How can a small helical protein grip a surface that mixes aromatic rings with charged side chains? This site on a peptidase from a viral metagenome poses that problem: rings offer nonpolar packing, while charges give up water reluctantly unless a partner replaces it. All structures and binding effects here are computed, not measured.

Target sequence: MTIYEELKYLRDRGYFALVKNEDDEVKIFSTETSDGNVRSSDWCVSEKKALDSLGCTSYSKSEIDEYSKKNNWQIVRPIHVTEILPGRGFKEGEKVKILPNAKEEREKVGIYWTDEKEQMAKDGYGYFVSYFGSNFCIQNKDKTDYWSFPPTAIAPILERKTKEVTLEEALELLKKEYGEDVTITFKGERI

Starting binder, 63 residues: MIKLDKKGKEIFEAFKEYVEKNVGDRKVTDDDLLEFLKAKKIDIREFIKTAVYFVLIDYINSR

Computed backbone of the complex, before any changes:
């Protein structure tokens, strides 16, 4: 299976890919453009820097097939798209809200509900363990068990603090919420 | 298709047997895979980094 085929396999399942070249630089391959190219970051020294340039360039299938062979590209790890979407990138151990309609939302993606999942929904919170397929694996309040919940059943617990932010900081927060295509407009002015 | 090593193939076949014994005719879900991992004492955080994880998620979604 070629690197292009592996990237597509991951994309179809809700994952981007962190790729390493023979010089130990990393790049994140992400979405596909309308003309069939695959968007990516720059080659960077770290995943964090690659995230900062996500989608800044793109590659055709033939370029991926050619360059991956020449430069010995390797997929280092999958990156679940919710790790980088605003409000959906949770850290391991993070306390999260379990929404009141969690049972209904779960039944839309596969009927599996237990007494413990019911108790977790009544508790209204749990702890993020990991992404699991298209879903989230959430630990119960006592940290004795874990279960899968769809993303539509889970929300961040927002900390309410008043904070002054610059326009640049506000734009970065909005990009986390809505993705790289976000802009701020002030009565016909574009930032 | 992602290639599985010997250990990955063993885990894949073990899950198929688990499904036959414990799931029967109903749709297989990702919680069935989580229960399988708990029974085998497989660390979920390490499991999701493996090739067999992605193959098993695809298997579940195709059933």
């Amino acid at each position: 299976m070629t690197i292009y085929e592996e990237l597509k396999y991951l994309r179809d399942r809700g994952y981007f890919a962190l790729v390493k070249n023979e010089d130990d630089e990393v790049k994140i391959f992400s979405t596909e453009t309308s003309d069939g190219n695959v968007r990516s970051s720059d080659w960077c020294v770290s995943e964090k820097k690659a995230l900062d340039s996500l989608g800044c360039t793109s590659y055709s299938k033939s370029e991926i097939d050619e360059y991956s062979k020449k430069n010995n590209w390797q997929i280092v790890r999958p990156i679940h798209v919710t790790e980088i979407l605003p409000g959906r990138g949770f850290k391991e151990g993070e306390k999260v809200k379990i929404l009141p309609n969690a049972k209904e939302e779960r039944e839309k993606v596969g009927i599996y509900w237990t007494d413990e999942k019911e108790q977790m929904a009544k508790d209204g919170y749990g702890y993020f363990v990991s992404y699991f397929g298209s879903n989230f694996c959430i630990q119960n309040k006592d940290k004795t068990d874990y279960w899968s919940f769809p993303p539509t059943a889970i929300a961040p617990i927002l900390e309410r603090k008043t904070k002054e932010v610059t326009l640049e900081e506000a734009l970065e927060l909005l990009k986390k919420e809505y993705g790289e295509d976000v802009t701020i407009t002030f009565k016909g002015e574009r930032i | 298709m992602i290639k599985l090593d010997k250990k990955g193939k063993e885990i894949f076949e073990a899950f198929k047997e688990y499904v036959e014994k414990n799931v029967g005719d109903r749709k297989v879900t990702d919680d069935d895979l989580l229960e399988f991992l708990k029974a085998k004492k497989i660390d979920i955080r390490e499991f999701i980094k493996t090739a067999v994880y992605f193959v098993l998620i695809d298997y579940i979604n195709s059933r």

Mutations always refer to the binder. Each mutant is built on and compared with the template, the best design so far.

## Mutant 1

Q: Would you keep L34F/R45N/Y53A/F54W or drop it?

A: Drop it; predicted binding suffers. In the binder, F34 keeps leucine's partners, but N45 gives up the salt bridge to target E92, A53 loses tyrosine's hydrogen bonds and packing around target Y15, F132 and G133, and W54 leaves target Y9. No single mutation can be blamed.

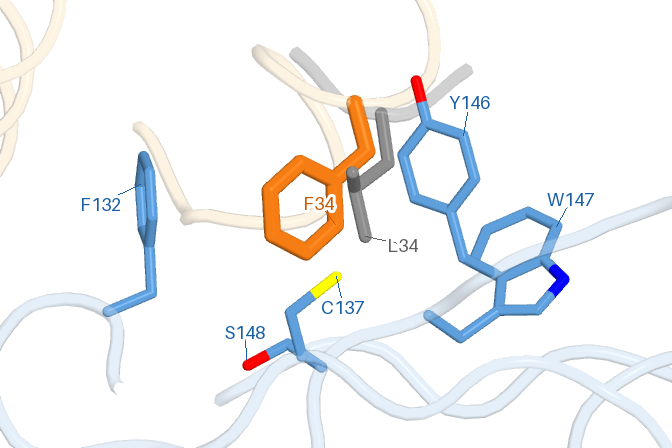
L34F (old side chain gray, new orange) is shown with target F132, C137 and Y146–S148 (blue). The close-ups each come from a single predicted structure, whose polar contacts are dashed; some don't hold up in repeat predictions, and the text doesn't count them.

## Mutant 2

Q: Does the binder bind better with M1Q/I2R/D31E?

A: No, it is predicted to bind worse. The new N-terminal residues make no lasting contact, while E31 in helix 2 retains aspartate's salt bridges to target R106 and K117. However, the pose shifts, and binder Y53 and F54 lose contacts with target Y15. Glutamate's extra length may contribute.

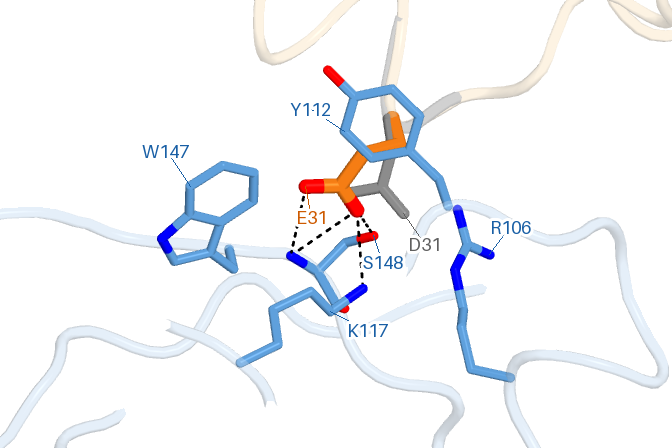
D31E is shown with target R106, Y112 and K117, the old binder laid onto the new pose.

## Mutant 3

Q: What's the binding outcome of R45T/Y53E/I57V?

A: A large predicted reduction, with no reliable pose. In helix 4, Y53 and I57 both lay against target F132. A charge and a shorter side chain probably cover that ring poorly, and threonine cannot reproduce R45's salt bridge.

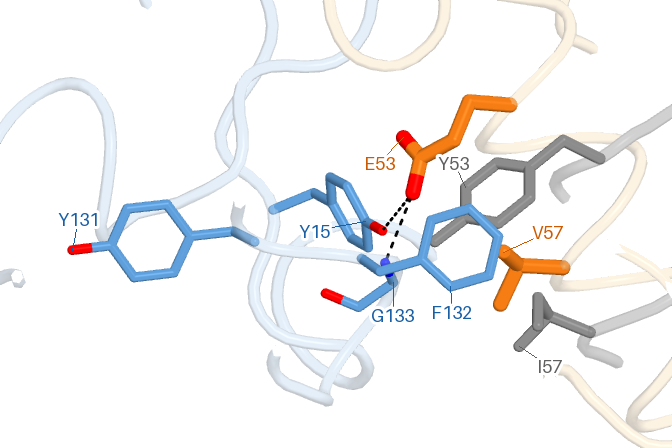
Y53E and I57V are shown with target Y15, F132 and G133.

## Mutant 4

Q: Would you expect D31I/I57Q/D58P to loosen the binder's hold?

A: Yes, the modelled hold loosens sharply, and the binder's placement becomes uncertain. Isoleucine removes the charge facing target R106 and K117, glutamine puts a polar group by target F132, and proline may distort helix 4. Any of these could be responsible.

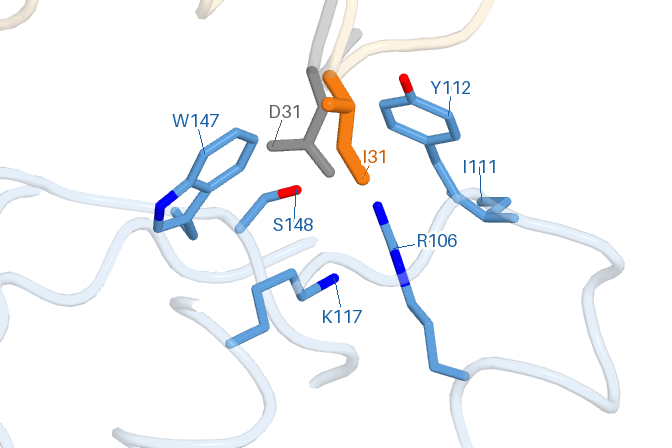
D31I is shown with target R106, Y112, K117 and W147.

## Mutant 5

Q: Could you check whether T29I/D31A/E35A/Y53F outperforms the template?

A: It is predicted to be a far poorer binder, with no trustworthy docking. Alanine cannot make D31's salt bridges, and phenylalanine lacks Y53's hydrogen-bonding hydroxyl. The changes beside target Y112 (T29I) and W147 (E35A) cannot be judged separately.

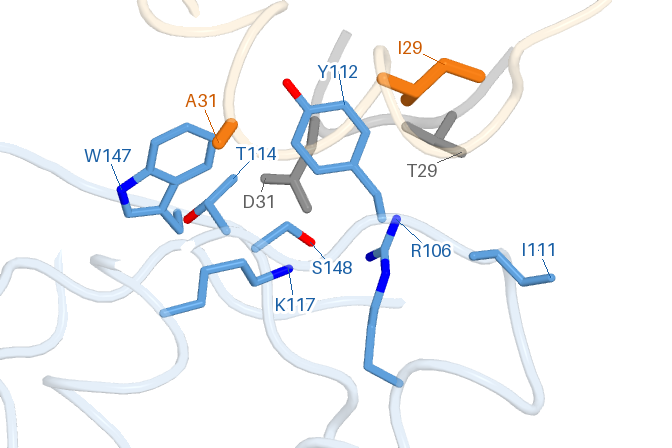
D31A and T29I are shown with target R106, Y112 and K117, the mutant laid onto the template's pose.

## Mutant 6

Q: Would you keep L37R or drop it?

A: Drop it; predicted binding suffers badly. Binder L37 in helix 2 rested on target F132, and arginine yields no dependable pose. This lone mutation suggests that a long, charged side chain does not suit the nonpolar patch.

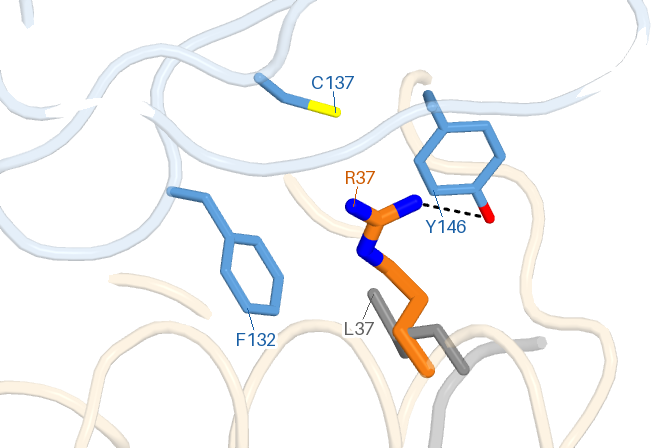
L37R is shown with target F132, C137 and Y146.

## Mutant 7

Q: Does the binder bind better with D31S?

A: No, worse in the prediction. Serine still touches target Y112 and hydrogen-bonds to target S148, but the salt bridges to target R106 and K117 vanish, as does packing on target W147. A small polar group apparently cannot replace the carboxylate.

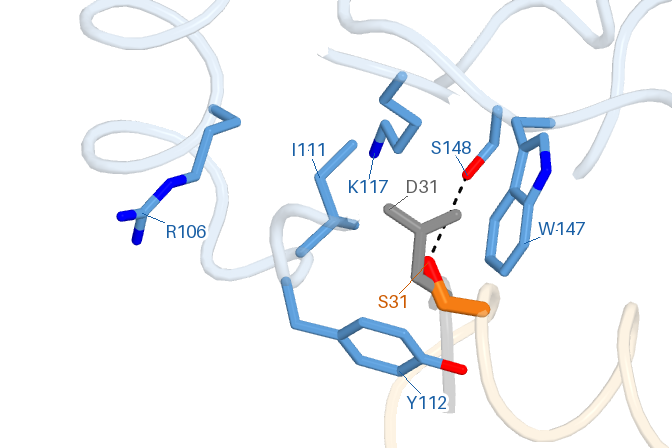
D31S is shown with target R106, Y112, K117 and S148.

## Mutant 8

Q: What's the binding outcome of D31Q/L33I/R45K?

A: A steep computed reduction, leaving the pose unresolved. Lysine preserves the charge that faced target E92, and isoleucine reshapes the side chain that met target F132. Neutralizing position 31 is a plausible culprit given D31S, though it is not isolated here.

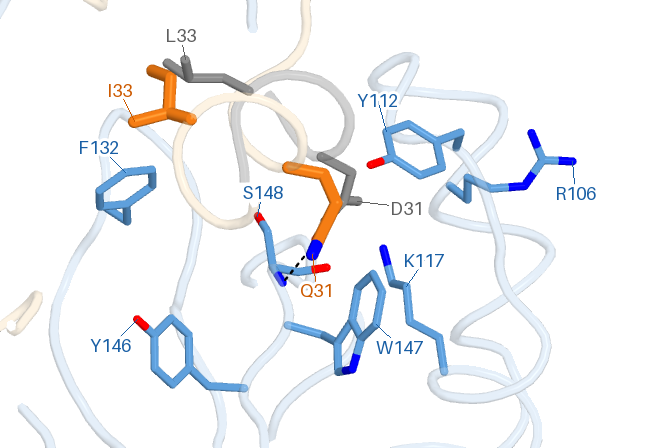
D31Q and L33I are shown with target R106, K117 and F132.

## Mutant 9

Q: Would you expect D32K/L34Y/I48V to loosen the hold?

A: Yes, greatly, in a prediction that settles on no clear arrangement. Binder L34 nestled among target F132, C137 and Y146–S148, where tyrosine may be too bulky or polar. Valine shortens a side chain touching target F132, and K32 reverses a charge at the edge of target Y112.

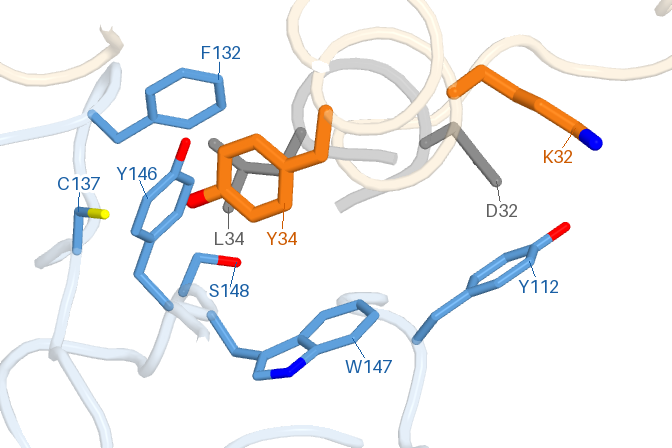
L34Y and D32K are shown with target Y112, F132, Y146 and W147.

## Mutant 10

Q: Is the I44V version a better binder than the template?

A: Yes, it is predicted to be better, and it becomes the template. In helix 3, valine keeps isoleucine's contact with target F132 but withdraws from target C137 and Y146. Binder Y53 also loses its hydrogen bond to target Y15. These losses don't explain the gain; perhaps the smaller residue fits more comfortably.

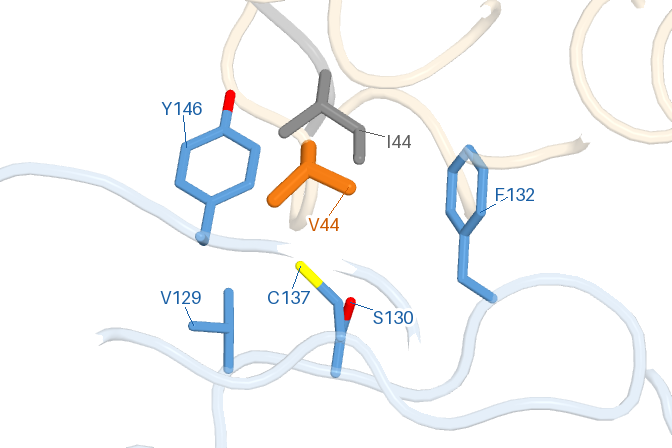
I44V is shown with target F132, C137 and Y146.

## Mutant 11

Q: Would you keep A51N or drop it?

A: Either way; predicted binding hardly shifts, so the template stays. Alanine in helix 4 only grazed target V76, R77 and P78, and asparagine finds no lasting partner. Little seems to be at stake here.

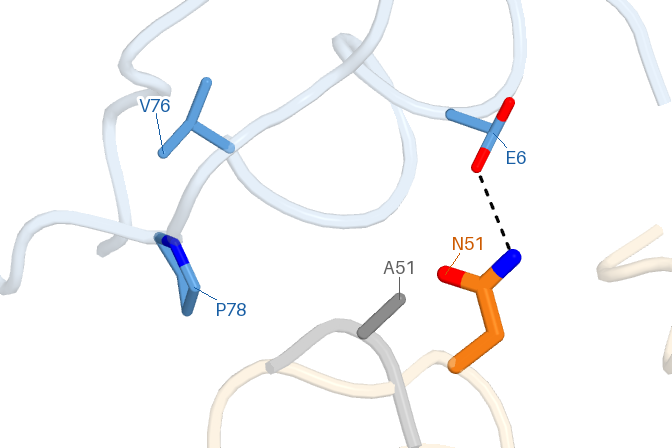
A51N is shown with target E6, V76 and P78.

## Mutant 12

Q: Does the binder bind better with D31W?

A: No, it is predicted to bind far worse. Tryptophan touches target Y112 and W147 but forfeits aspartate's salt bridges. Neighboring binder D30 also loses its links to target R106 and S148. The bulk seems to disrupt the surrounding polar network, which may be why it costs more than serine did.

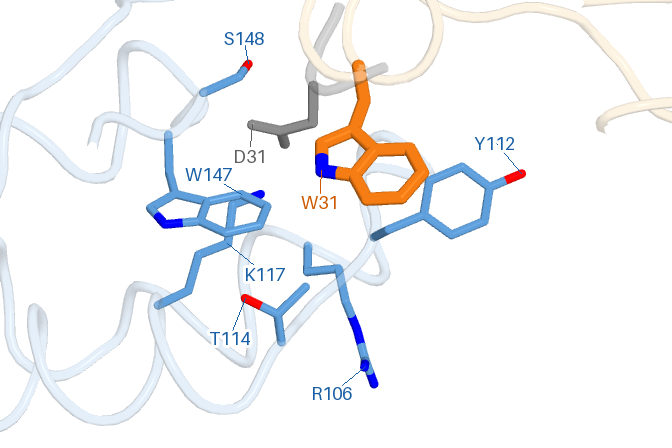
D31W is shown with target R106, Y112, K117 and W147.

## Mutant 13

Q: What's the binding outcome of T29E/I57F/N61D?

A: A predicted improvement, and all three mutations carry forward. In the loop before helix 2, T29 merely leaned on target Y112. Glutamate adds a salt bridge to target R106 and hydrogen bonds to the backbone of target I111 and Y112. F57 keeps isoleucine's partners, target F132 and G133, while D61 stays clear of the interface. E29 is the likeliest contributor, but was not tested alone.

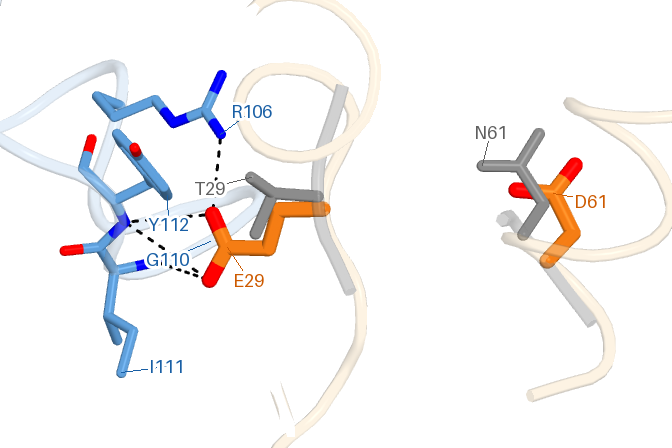
T29E and N61D are shown with target R106 and G110–Y112.

## Mutant 14

Q: Would you expect E29D/E35L/I48Q to loosen the hold?

A: Yes, the computed hold is much looser, and no convincing pose emerges. Aspartate may be too short for E29's network, and Q48 puts a polar group where isoleucine met target F132. The effect of L35, replacing a contact with target W147, cannot be separated from these.

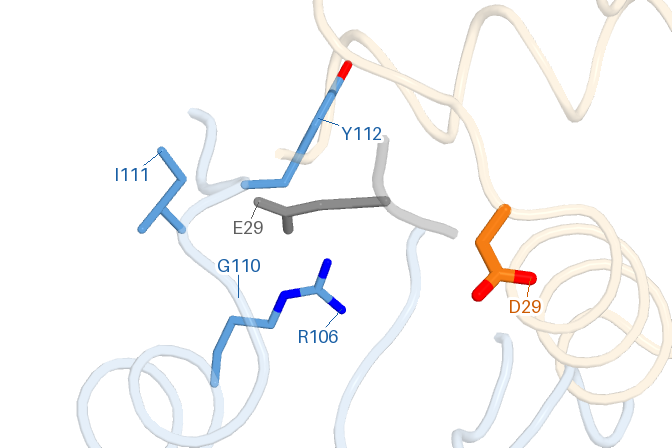
E29D is shown with target R106 and G110–Y112, the mutant laid onto the template's pose.

## Mutant 15

Q: Could you check whether I2V beats the template?

A: No, they are predicted to be on par, and the template stays. Valine loses isoleucine's contact with target L10, so that contact from the binder's N-terminal loop seems dispensable.

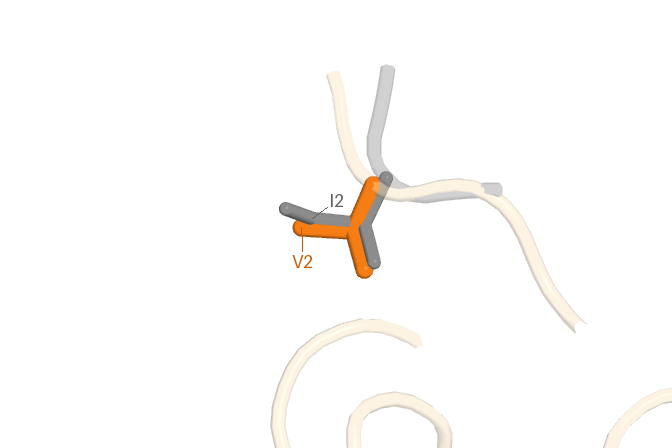
I2V is shown with the old binder laid onto the new pose and no target residue near enough to draw.

## Mutant 16

Q: Would you keep M1G/E13D/E35A/R45L or drop it?

A: Keep it; predicted binding improves, making this the template. L45 in helix 3 still meets target E92 and V129 without arginine's salt bridge, which therefore looks unnecessary. A35 stays against target W147, which binder K38 now also touches. G1 only brushes the target, and D13 makes no steady contact. The credit cannot be divided.

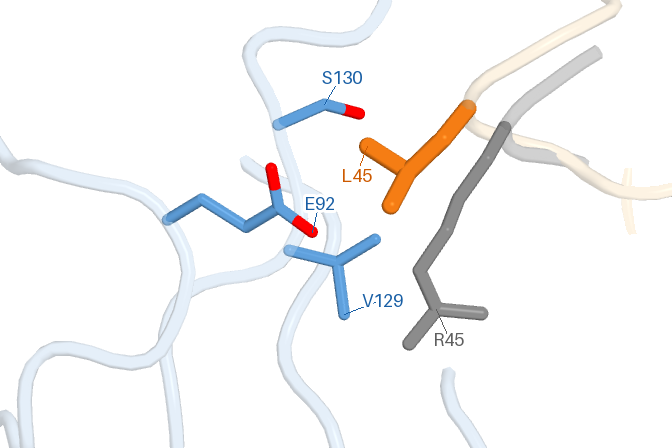
R45L is shown with target E92, V129 and S130.

## Mutant 17

Q: Does the binder bind better with D58S?

A: No, its predicted binding is far worse, with no secure placement. Binder D58 in helix 4 hydrogen-bonded to and lay against target Y9. Serine may lack the necessary reach or charge; in the starting design, this aspartate also paired with target R13.

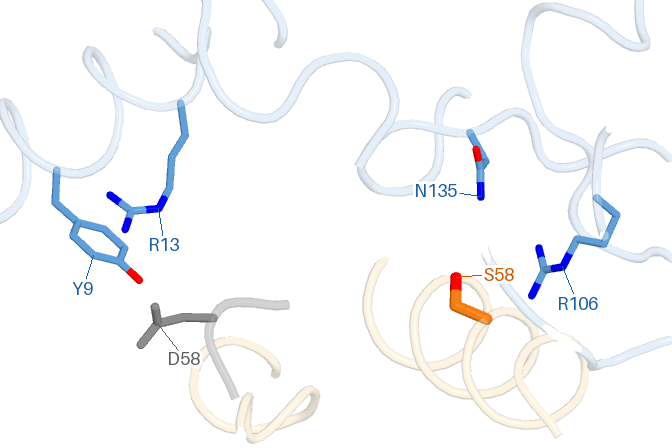
D58S is shown with target Y9, R13, R106 and N135, the mutant laid onto the template's pose.

## Mutant 18

Q: What's the binding outcome of G8E/E20K/A51N?

A: A large predicted reduction, with the pose in doubt. None of these positions had a lasting target contact, so the contacts offer no explanation. A51N was neutral on an earlier template, hinting that the helix 1 mutations, or the combination, disturb the binder's fold or charge balance.

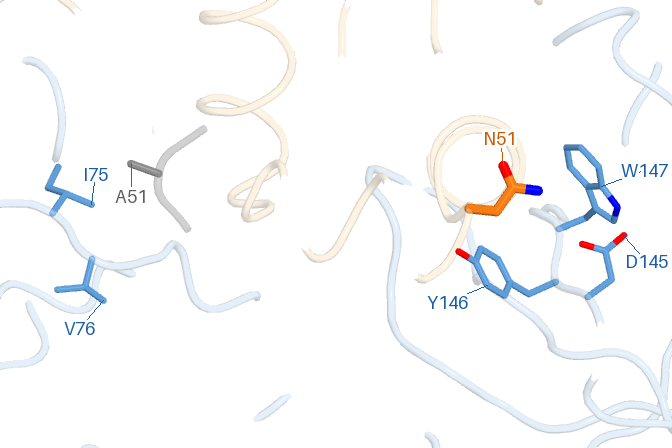
A51N is shown with target V76, D145, Y146 and W147, the mutant laid onto the template's pose.

## What the target wants

The best design is mutant 16, which carries M1G/E13D/T29E/E35A/I44V/R45L/I57F/N61D. It is predicted to bind far better than the start, with a confidently modelled interface.

Final sequence: GIKLDKKGKEIFDAFKEYVEKNVGDRKVEDDDLLAFLKAKKIDVLEFIKTAVYFVLFDYIDSR

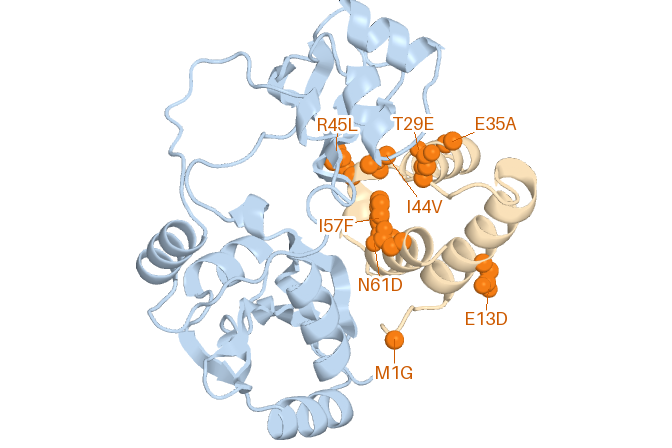
The final complex shows the target in pale blue, the binder in pale orange and the side chains that differ from the start as orange spheres.

The predictions favor an acidic cluster, binder E29, D30 and D31, facing target R106, with D31 also reaching target K117. Aspartate is best supported at position 31, since every mutant that replaced it fared worse.

They also favor nonpolar cover for target F132, supplied by binder L33, L34, L37, V44, F47, I48, Y53 and F57. At position 44, valine is preferred to isoleucine. Around this core, binder K38 pairs with target D145 and F54 lies among target Y9, L10, Y15 and P78, though neither position was tested alone. Binder D58, which hydrogen-bonds to target Y9, is worth keeping.

The predictions argue against neutral or bulky residues at binder position 31, arginine at 37 and serine at 58. Positions 2, 35, 45 and 51 appear more tolerant, but even changes away from the interface deserve checking.